# Shaping a nanobody against dynein light chain roadblock-type 1

The starting design is a nanobody that rests all three CDR loops against rat dynein light chain roadblock-type 1.

Starting binder: QVQLVESGGGLVQAGGSLRLSCAASGRTFGILRFAWFRRAPGKEREFVAAIDLLIERTYYTDSVKGRFTISRDHAKNTVSLQMNSLRPEDTAVYYCAAKYLDLRTLGMKYSWGQGTRVTVSA

Target: AEVEETLKRLQSQKGVQGIIVVNTEGIPIKSTMDNPTTTQYANLMHNFILKARSTVREIDPQNDLTFLRIRSKKNEIMVAPDKDYFLIVIQNPTE

Computed backbone of the complex, before any changes:
Amino acid sequence: AEVEETLKRLQSQKGVQGIIVVNTEGIPIKSTMDNPTTTQYANLMHNFILKARSTVREIDPQNDLTFLRIRSKKNEIMVAPDKDYFLIVIQNPTE
Amino acid sequence: QVQLVESGGGLVQAGGSLRLSCAASGRTFGILRFAWFRRAPGKEREFVAAIDLLIERTYYTDSVKGRFTISRDHAKNTVSLQMNSLRPEDTAVYYCAAKYLDLRTLGMKYSWGQGTRVTVSA
Repeated sequence: AEVEETLKRLQSQKGVQGIIVVNTEGIPIKSTMDNPTTTQYANLMHNFILKARSTVREIDPQNDLTFLRIRSKKNEIMVAPDKDYFLIVIQNPTE
Repeated sequence: QVQLVESGGGLVQAGGSLRLSCAASGRTFGILRFAWFRRAPGKEREFVAAIDLLIERTYYTDSVKGRFTISRDHAKNTVSLQMNSLRPEDTAVYYCAAKYLDLRTLGMKYSWGQGTRVTVSA
């Protein structure tokens, strides 16, 4: 319903390969990708963003991670934390 | 950019009802959440209600639970706040806000409306 329309709207943007919504415990809630791919990204990115957050805080305790981007040869992975979930967007590399 | 315009404010007697609307325009495809905040005279802006479009969850501050309802109209890119059983302490300027994803600038952005005044008389 409404969630599917929002995911479809985001997915339709040029260059978007996939969108995954993961709860704060690392469990996928919604995805535009198949189950194996969703599970792989959710597990890996959840662990990665937790480490990134702690790294930012260790360097400066007055700071907080707001956004993480990983650019690689074949794609770019964006992870944006929210109070109730993590949004993961997989997209073509931006040049 | 996302632009937000509120409407529906006015003067109402205690116990009455008002419905606020917030119309979004511009690059609205990335909107993930709508929220209402309010600022009473002499006080700081406070959270009132929000609706998250990704997980279909609504949130309310304690003082408005059971009296206010936030809802969204998909077709019109609008969000509404139905305010029932209004009290004088609900008097404030009400602001609509949107959190949205901007894939070009690689981040989450926030937009705010200019506000609509609600006055609740005893």

Numbering is sequential along each chain, not by antibody convention. The structures and binding effects described are model predictions, and experiments might show otherwise.

Binder CDR1 lies along the target's N-terminal helix at Arg9. In CDR2, Leu54 nestles among target Thr6, Val21, Tyr85 and Leu87, while CDR3 covers target strand residues Arg69, Met78 and Ala80. At an acidic target loop, binder Arg33 and Lys99 pair with Asp82, and binder Arg57 with Asp84.

## The N-terminal helix

The first variant, p.Leu53Tyr in CDR2, is predicted to be deleterious. Leucine grazes target Glu2, Val3 and Thr6, whereas tyrosine leans on Glu2. Binder Glu56 and His74 lose their hydrogen bonds to the helix, suggesting that the larger ring disturbs the local fit.

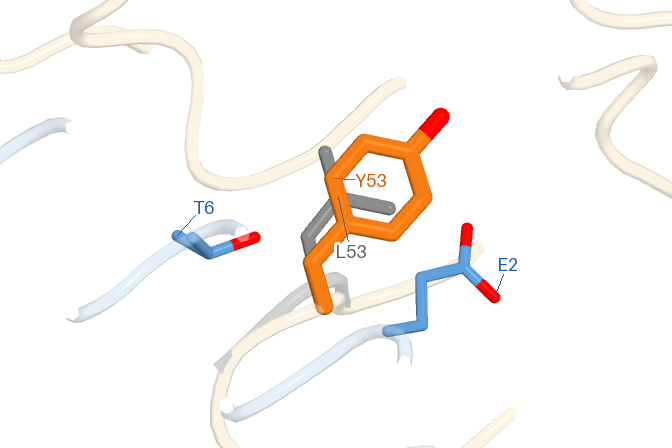
The p.Leu53Tyr substitution, with the old side chain gray, the new one orange, and target Glu2 and Thr6 blue. The close-ups each come from a single predicted structure, whose polar contacts are dashed; the discussion ignores those that don't recur across predictions.

Combining p.Leu32His in CDR1 with p.Asp52Asn and p.Leu53Glu in CDR2 decreases predicted affinity. Binder Asn52 keeps its hydrogen bond to target Tyr85 while removing a like charge near Asp82, and binder Glu53 pairs with target Arg9. However, His32 makes little contact, and the binder loses touch with target Val21 and its salt bridge to Asp84. Sensible local electrostatics apparently cannot offset these losses.

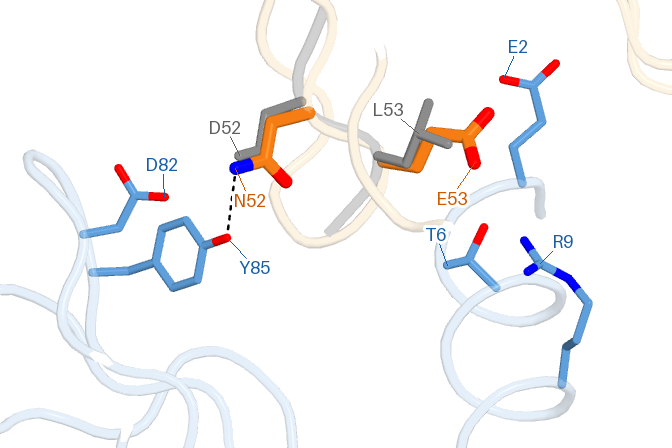
The p.Leu53Glu and p.Asp52Asn substitutions with target Thr6, Arg9, Asp82 and Tyr85.

The CDR1 pair p.Phe29Asn and p.Leu32Gln underperforms in silico. Binder Asn29 keeps the backbone hydrogen bond to target Arg9 but lacks the ring's contact with Gln13, while binder Gln32, like leucine, only skims the target. Lost hydrophobic surface at either position could be responsible.

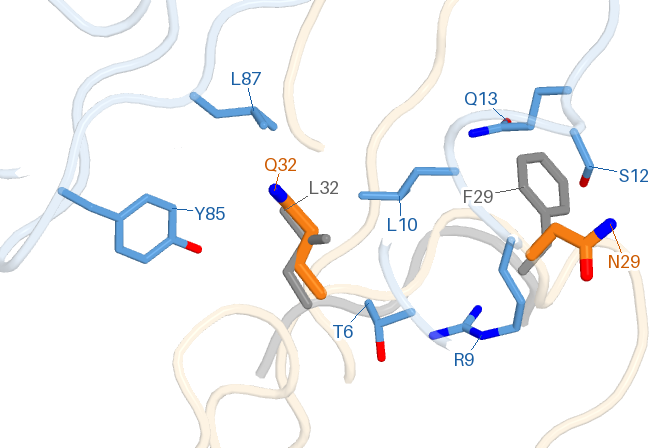
The p.Phe29Asn and p.Leu32Gln substitutions with target Arg9, Gln13, Tyr85 and Leu87.

With p.Leu32Ile in CDR1 and p.Leu106Arg in CDR3, the modelled interaction gets stronger. Isoleucine, branching closer to the backbone, settles against target Leu10, which leucine only brushed. Arginine gives up leucine's contact with target Arg69 and merely grazes Phe67 here. Better hydrophobic fit at Leu10 is a plausible cause, but neither substitution is tested alone. Both enter the baseline, the best design so far.

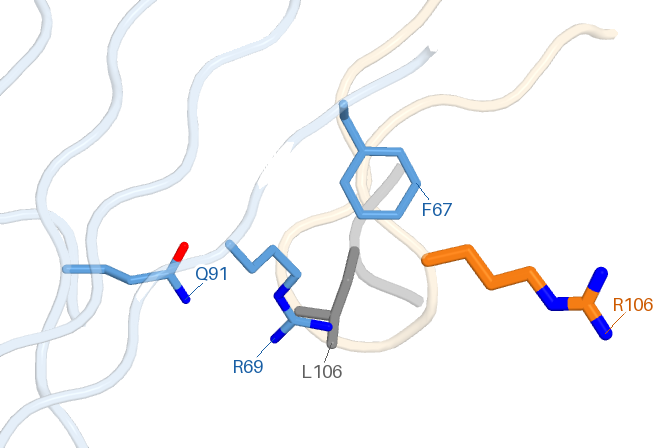
The p.Leu106Arg substitution with target Phe67, Arg69 and Gln91.

## The acidic loop and its surroundings

On this baseline, p.Arg33Lys in CDR1 with p.Thr105Arg in CDR3 is predicted to be neutral. Lysine preserves the salt bridge to target Asp82. Binder Thr105 had only a glancing contact with target Arg69, and arginine finds no lasting partner. The pair is not retained.

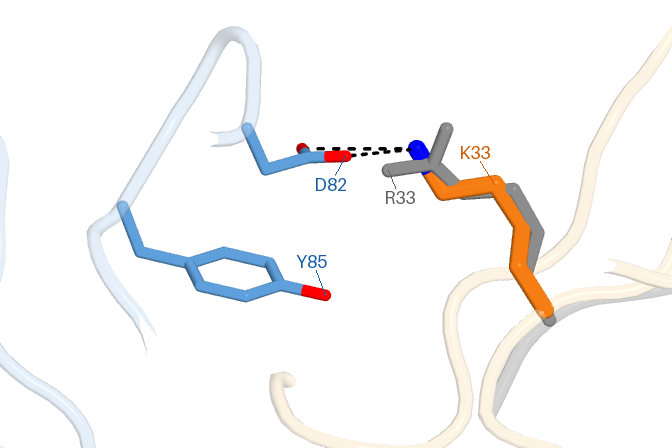
The p.Arg33Lys substitution with target Asp82 and Tyr85.

Introducing p.Ile32Phe in CDR1 and p.Tyr59Arg in CDR2 is computed to be unfavorable. Phenylalanine loses the contact with target Leu10. Binder Tyr59 lay against target Asp84 and hydrogen-bonded to it, whereas arginine ends up near the positive target Lys83. Either change may hurt, and the latter shows that an acidic loop can still present a like charge to a basic residue.

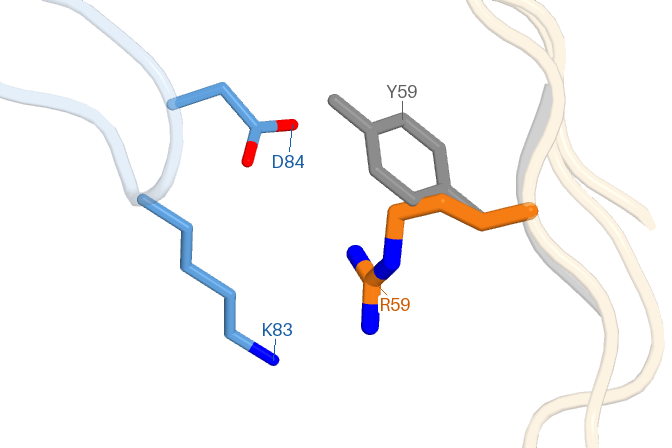
The p.Tyr59Arg substitution with target Lys83 and Asp84.

Together, p.Glu56Ile in CDR2 and p.Met108Leu in CDR3 leave predicted affinity about unchanged. Isoleucine touches target Glu2 and Val3 but cannot reproduce glutamate's hydrogen bond to the Val3 backbone. Leucine keeps contact with target Ala80 and adds Phe67. Gains and losses seem to cancel, and the baseline stands.

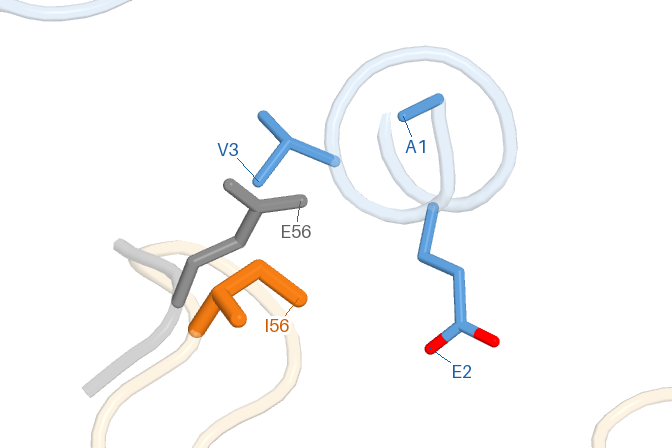
The p.Glu56Ile substitution with target Ala1, Glu2 and Val3.

## The strands and C-terminal tail

The CDR3 variant p.Lys99Arg, p.Leu103Thr and p.Met108Ile is predicted to be slightly beneficial. Arginine, with its broader set of hydrogen-bond donors, keeps the salt bridge to target Asp82 and also reaches the Pro81 backbone. Threonine retains target Gln13 but releases Val16, and isoleucine adds target Met78 to the Ala80 contact. The credit cannot be divided, and all three are carried forward.

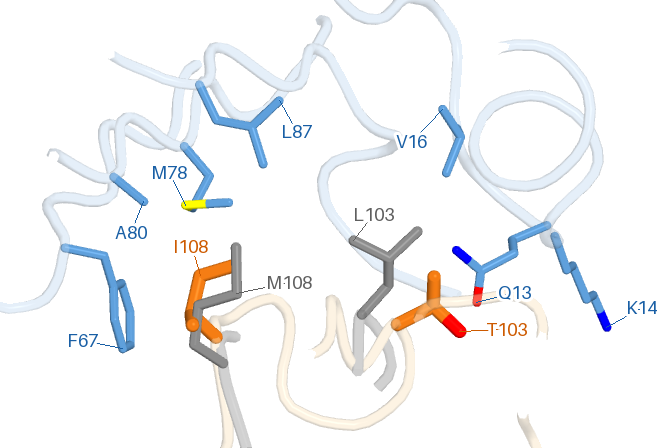
The p.Leu103Thr and p.Met108Ile substitutions with target Gln13, Val16, Met78 and Ala80.

In CDR2, p.Leu54Tyr is computed to be neutral. The ring occupies leucine's largely hydrophobic patch and extends to target Leu7, but CDR1 loses its backbone hydrogen bonds to target Arg9. The patch appears to accept extra bulk at a cost to the neighboring loop. Leucine stays.

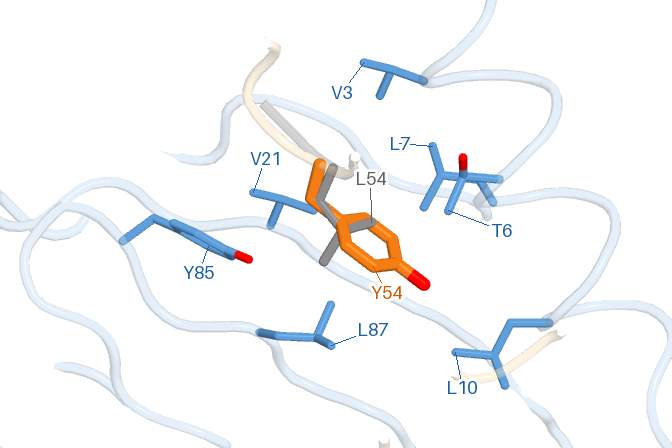
The p.Leu54Tyr substitution with target Thr6, Leu7, Val21, Tyr85 and Leu87.

With p.Arg106Asp in CDR3, the modelled interaction gets weaker. In the current baseline, binder Arg106 is far more engaged than when introduced: it forms a salt bridge with target Glu76, backbone hydrogen bonds with Arg69 and Gln91, and hydrogen bonds to the target tail at Asn92 and Thr94. Aspartate only brushes target Phe67 and Arg69. It is probably too short to reach the tail, and its charge ill suits Glu76.

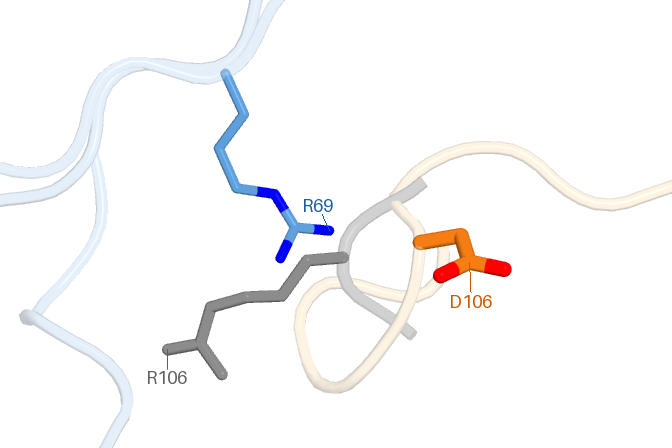
The p.Arg106Asp substitution with target Arg69, the old binder overlaid on the new pose.

The CDR3 pair p.Arg99Tyr and p.Arg106Trp sharply decreases predicted affinity. Tyrosine loses the bonds to target Pro81 and Asp82 and finds no stable replacement. Tryptophan still lies against target Arg69, Gln91 and Thr94 but lacks the Glu76 salt bridge and the hydrogen bonds to the tail. Aromatic bulk seems a poor substitute for these charge pairs, although the separate costs are unknown.

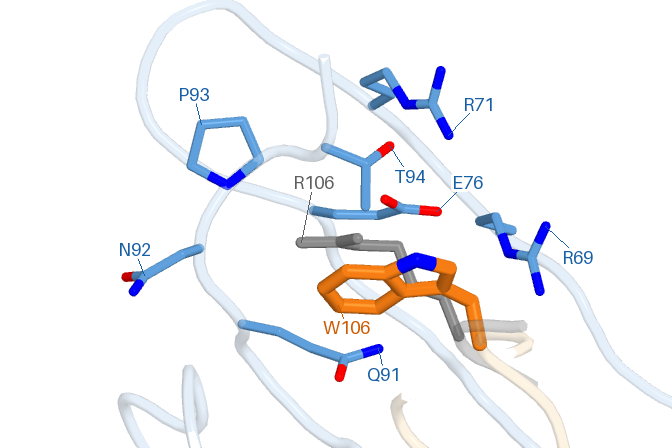
The p.Arg106Trp substitution with target Arg69, Glu76, Gln91 and Thr94.

Combining p.Leu54Tyr and p.Ile55Met in CDR2 with p.Thr105Asp in CDR3 is predicted to be strongly deleterious. In the baseline, binder Leu54 and Ile55 both touch target Tyr85, and binder Thr105 makes a backbone hydrogen bond with target Arg69. The variant cannot be placed reliably on the target, so contacts offer no explanation. Since p.Leu54Tyr alone is neutral, suspicion falls on the other substitutions or the combination.

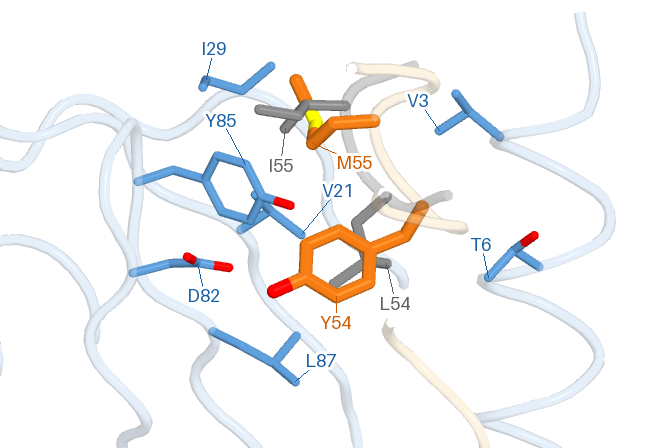
The p.Leu54Tyr and p.Ile55Met substitutions with target Thr6, Val21, Tyr85 and Leu87.

## Charged contacts across the interface

Made alone in CDR1, p.Arg33Lys slightly outperforms the baseline in silico and is adopted. Both side chains form a salt bridge with target Asp82, so the contacts do not explain the gain. The earlier neutral result came on a different baseline and alongside p.Thr105Arg, and either difference could mask a small effect.

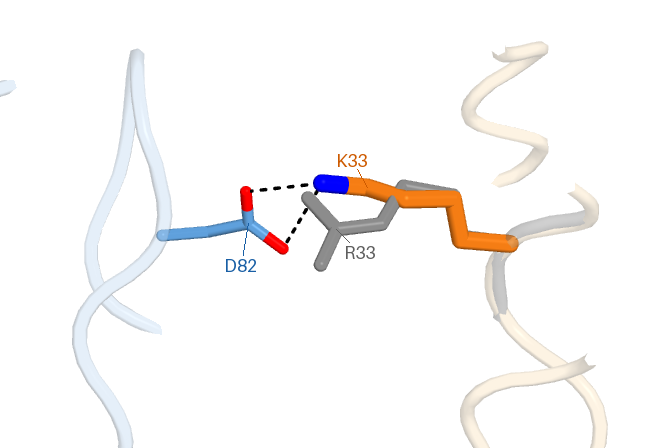
The p.Arg33Lys substitution with target Asp82.

The variant p.Phe29Ala, p.Arg57Lys and p.Thr105Arg, spanning all three CDRs, is predicted to be neutral and is set aside. Alanine no longer rests on target Arg9 but keeps the backbone hydrogen bond to it and the contact with Gln13, suggesting that the ring is dispensable here. Lysine maintains the salt bridge to target Asp84, and binder position 105 only skims target Arg69 before and after.

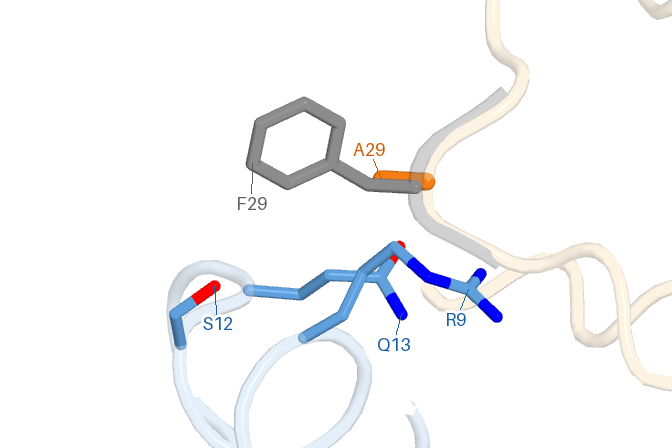
The p.Phe29Ala substitution with target Arg9, Ser12 and Gln13.

With p.Ile32Tyr in CDR1 and p.Arg106Lys in CDR3, predicted affinity holds roughly steady. Tyrosine keeps contact with target Leu10 and adds Leu87. Lysine loses the salt bridge to target Glu76 yet hydrogen-bonds to the backbone of Asn92 and Thr94, so reaching the tail may matter more than that charge pair. Neither is kept.

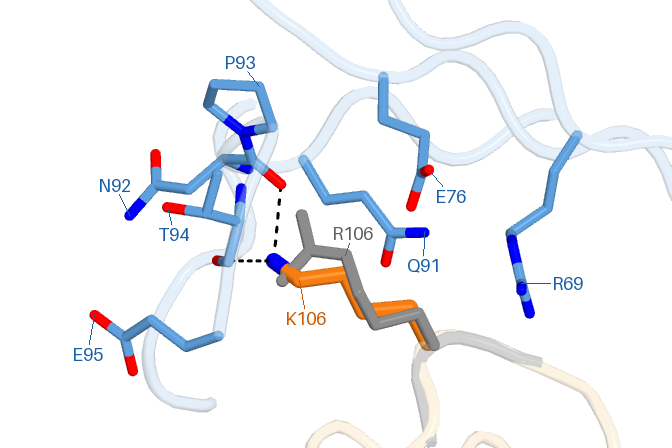
The p.Arg106Lys substitution with target Glu76, Gln91, Asn92 and Thr94.

Joining p.Arg57Lys in CDR2 with p.Arg104Glu and p.Gly107Glu in CDR3 is computed to be neutral. Lysine again pairs with target Asp84, and binder position 104 has no lasting partner with either charge. Binder Glu107 rests on target Phe67, which glycine scarcely reached, but lost packing at target Arg9 and Met78 may offset this. The baseline is unchanged.

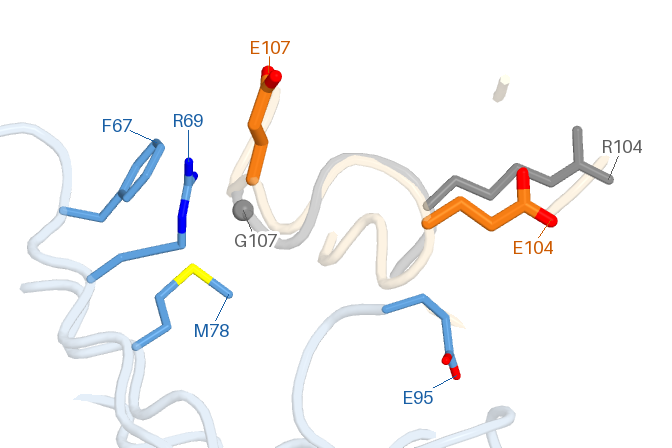
The p.Gly107Glu and p.Arg104Glu substitutions with target Phe67, Arg69, Met78 and Glu95.

## The whole interface

The best design carries p.Leu32Ile, p.Arg33Lys, p.Lys99Arg, p.Leu103Thr, p.Leu106Arg and p.Met108Ile. It far outperforms the starting design in silico, and its interface is predicted with confidence.

Final binder: QVQLVESGGGLVQAGGSLRLSCAASGRTFGIIKFAWFRRAPGKEREFVAAIDLLIERTYYTDSVKGRFTISRDHAKNTVSLQMNSLRPEDTAVYYCAARYLDTRTRGIKYSWGQGTRVTVSA

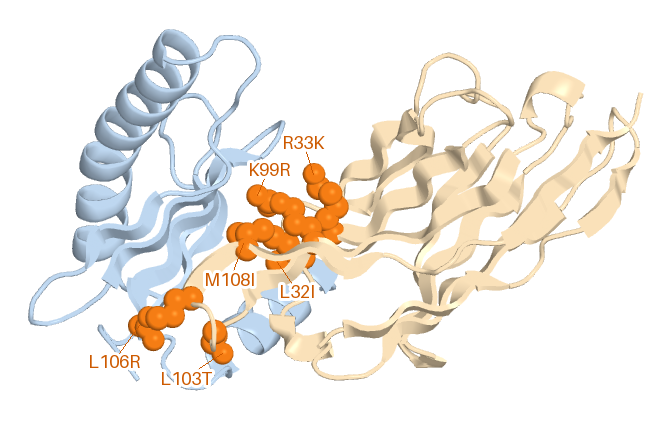
The final complex, with the target pale blue, the binder pale orange and side chains that differ from the start as orange spheres.

The predictions favor a hydrophobic center bordered by basic side chains. Binder Leu54 and Ile55 cover the patch around target Tyr85, and binder Ile108 covers target Met78 and Ala80. Binder position 32 appears best filled by a residue that reaches target Leu10, as isoleucine and tyrosine do. Lysine or arginine at binder positions 33, 57 and 99 complements target Asp82 and Asp84, supported by binder Tyr59. At binder position 106, a long, basic side chain suits the target's tail.

Binder positions 56, 104 and 107 look more tolerant. The predictions argue against tyrosine at binder position 53 and aspartate at 106. Less certainly, because the evidence comes from combined substitutions, they also disfavor histidine, glutamine or phenylalanine at 32, arginine at 59, aromatic residues at both 99 and 106, and Tyr54 together with Met55 and Asp105.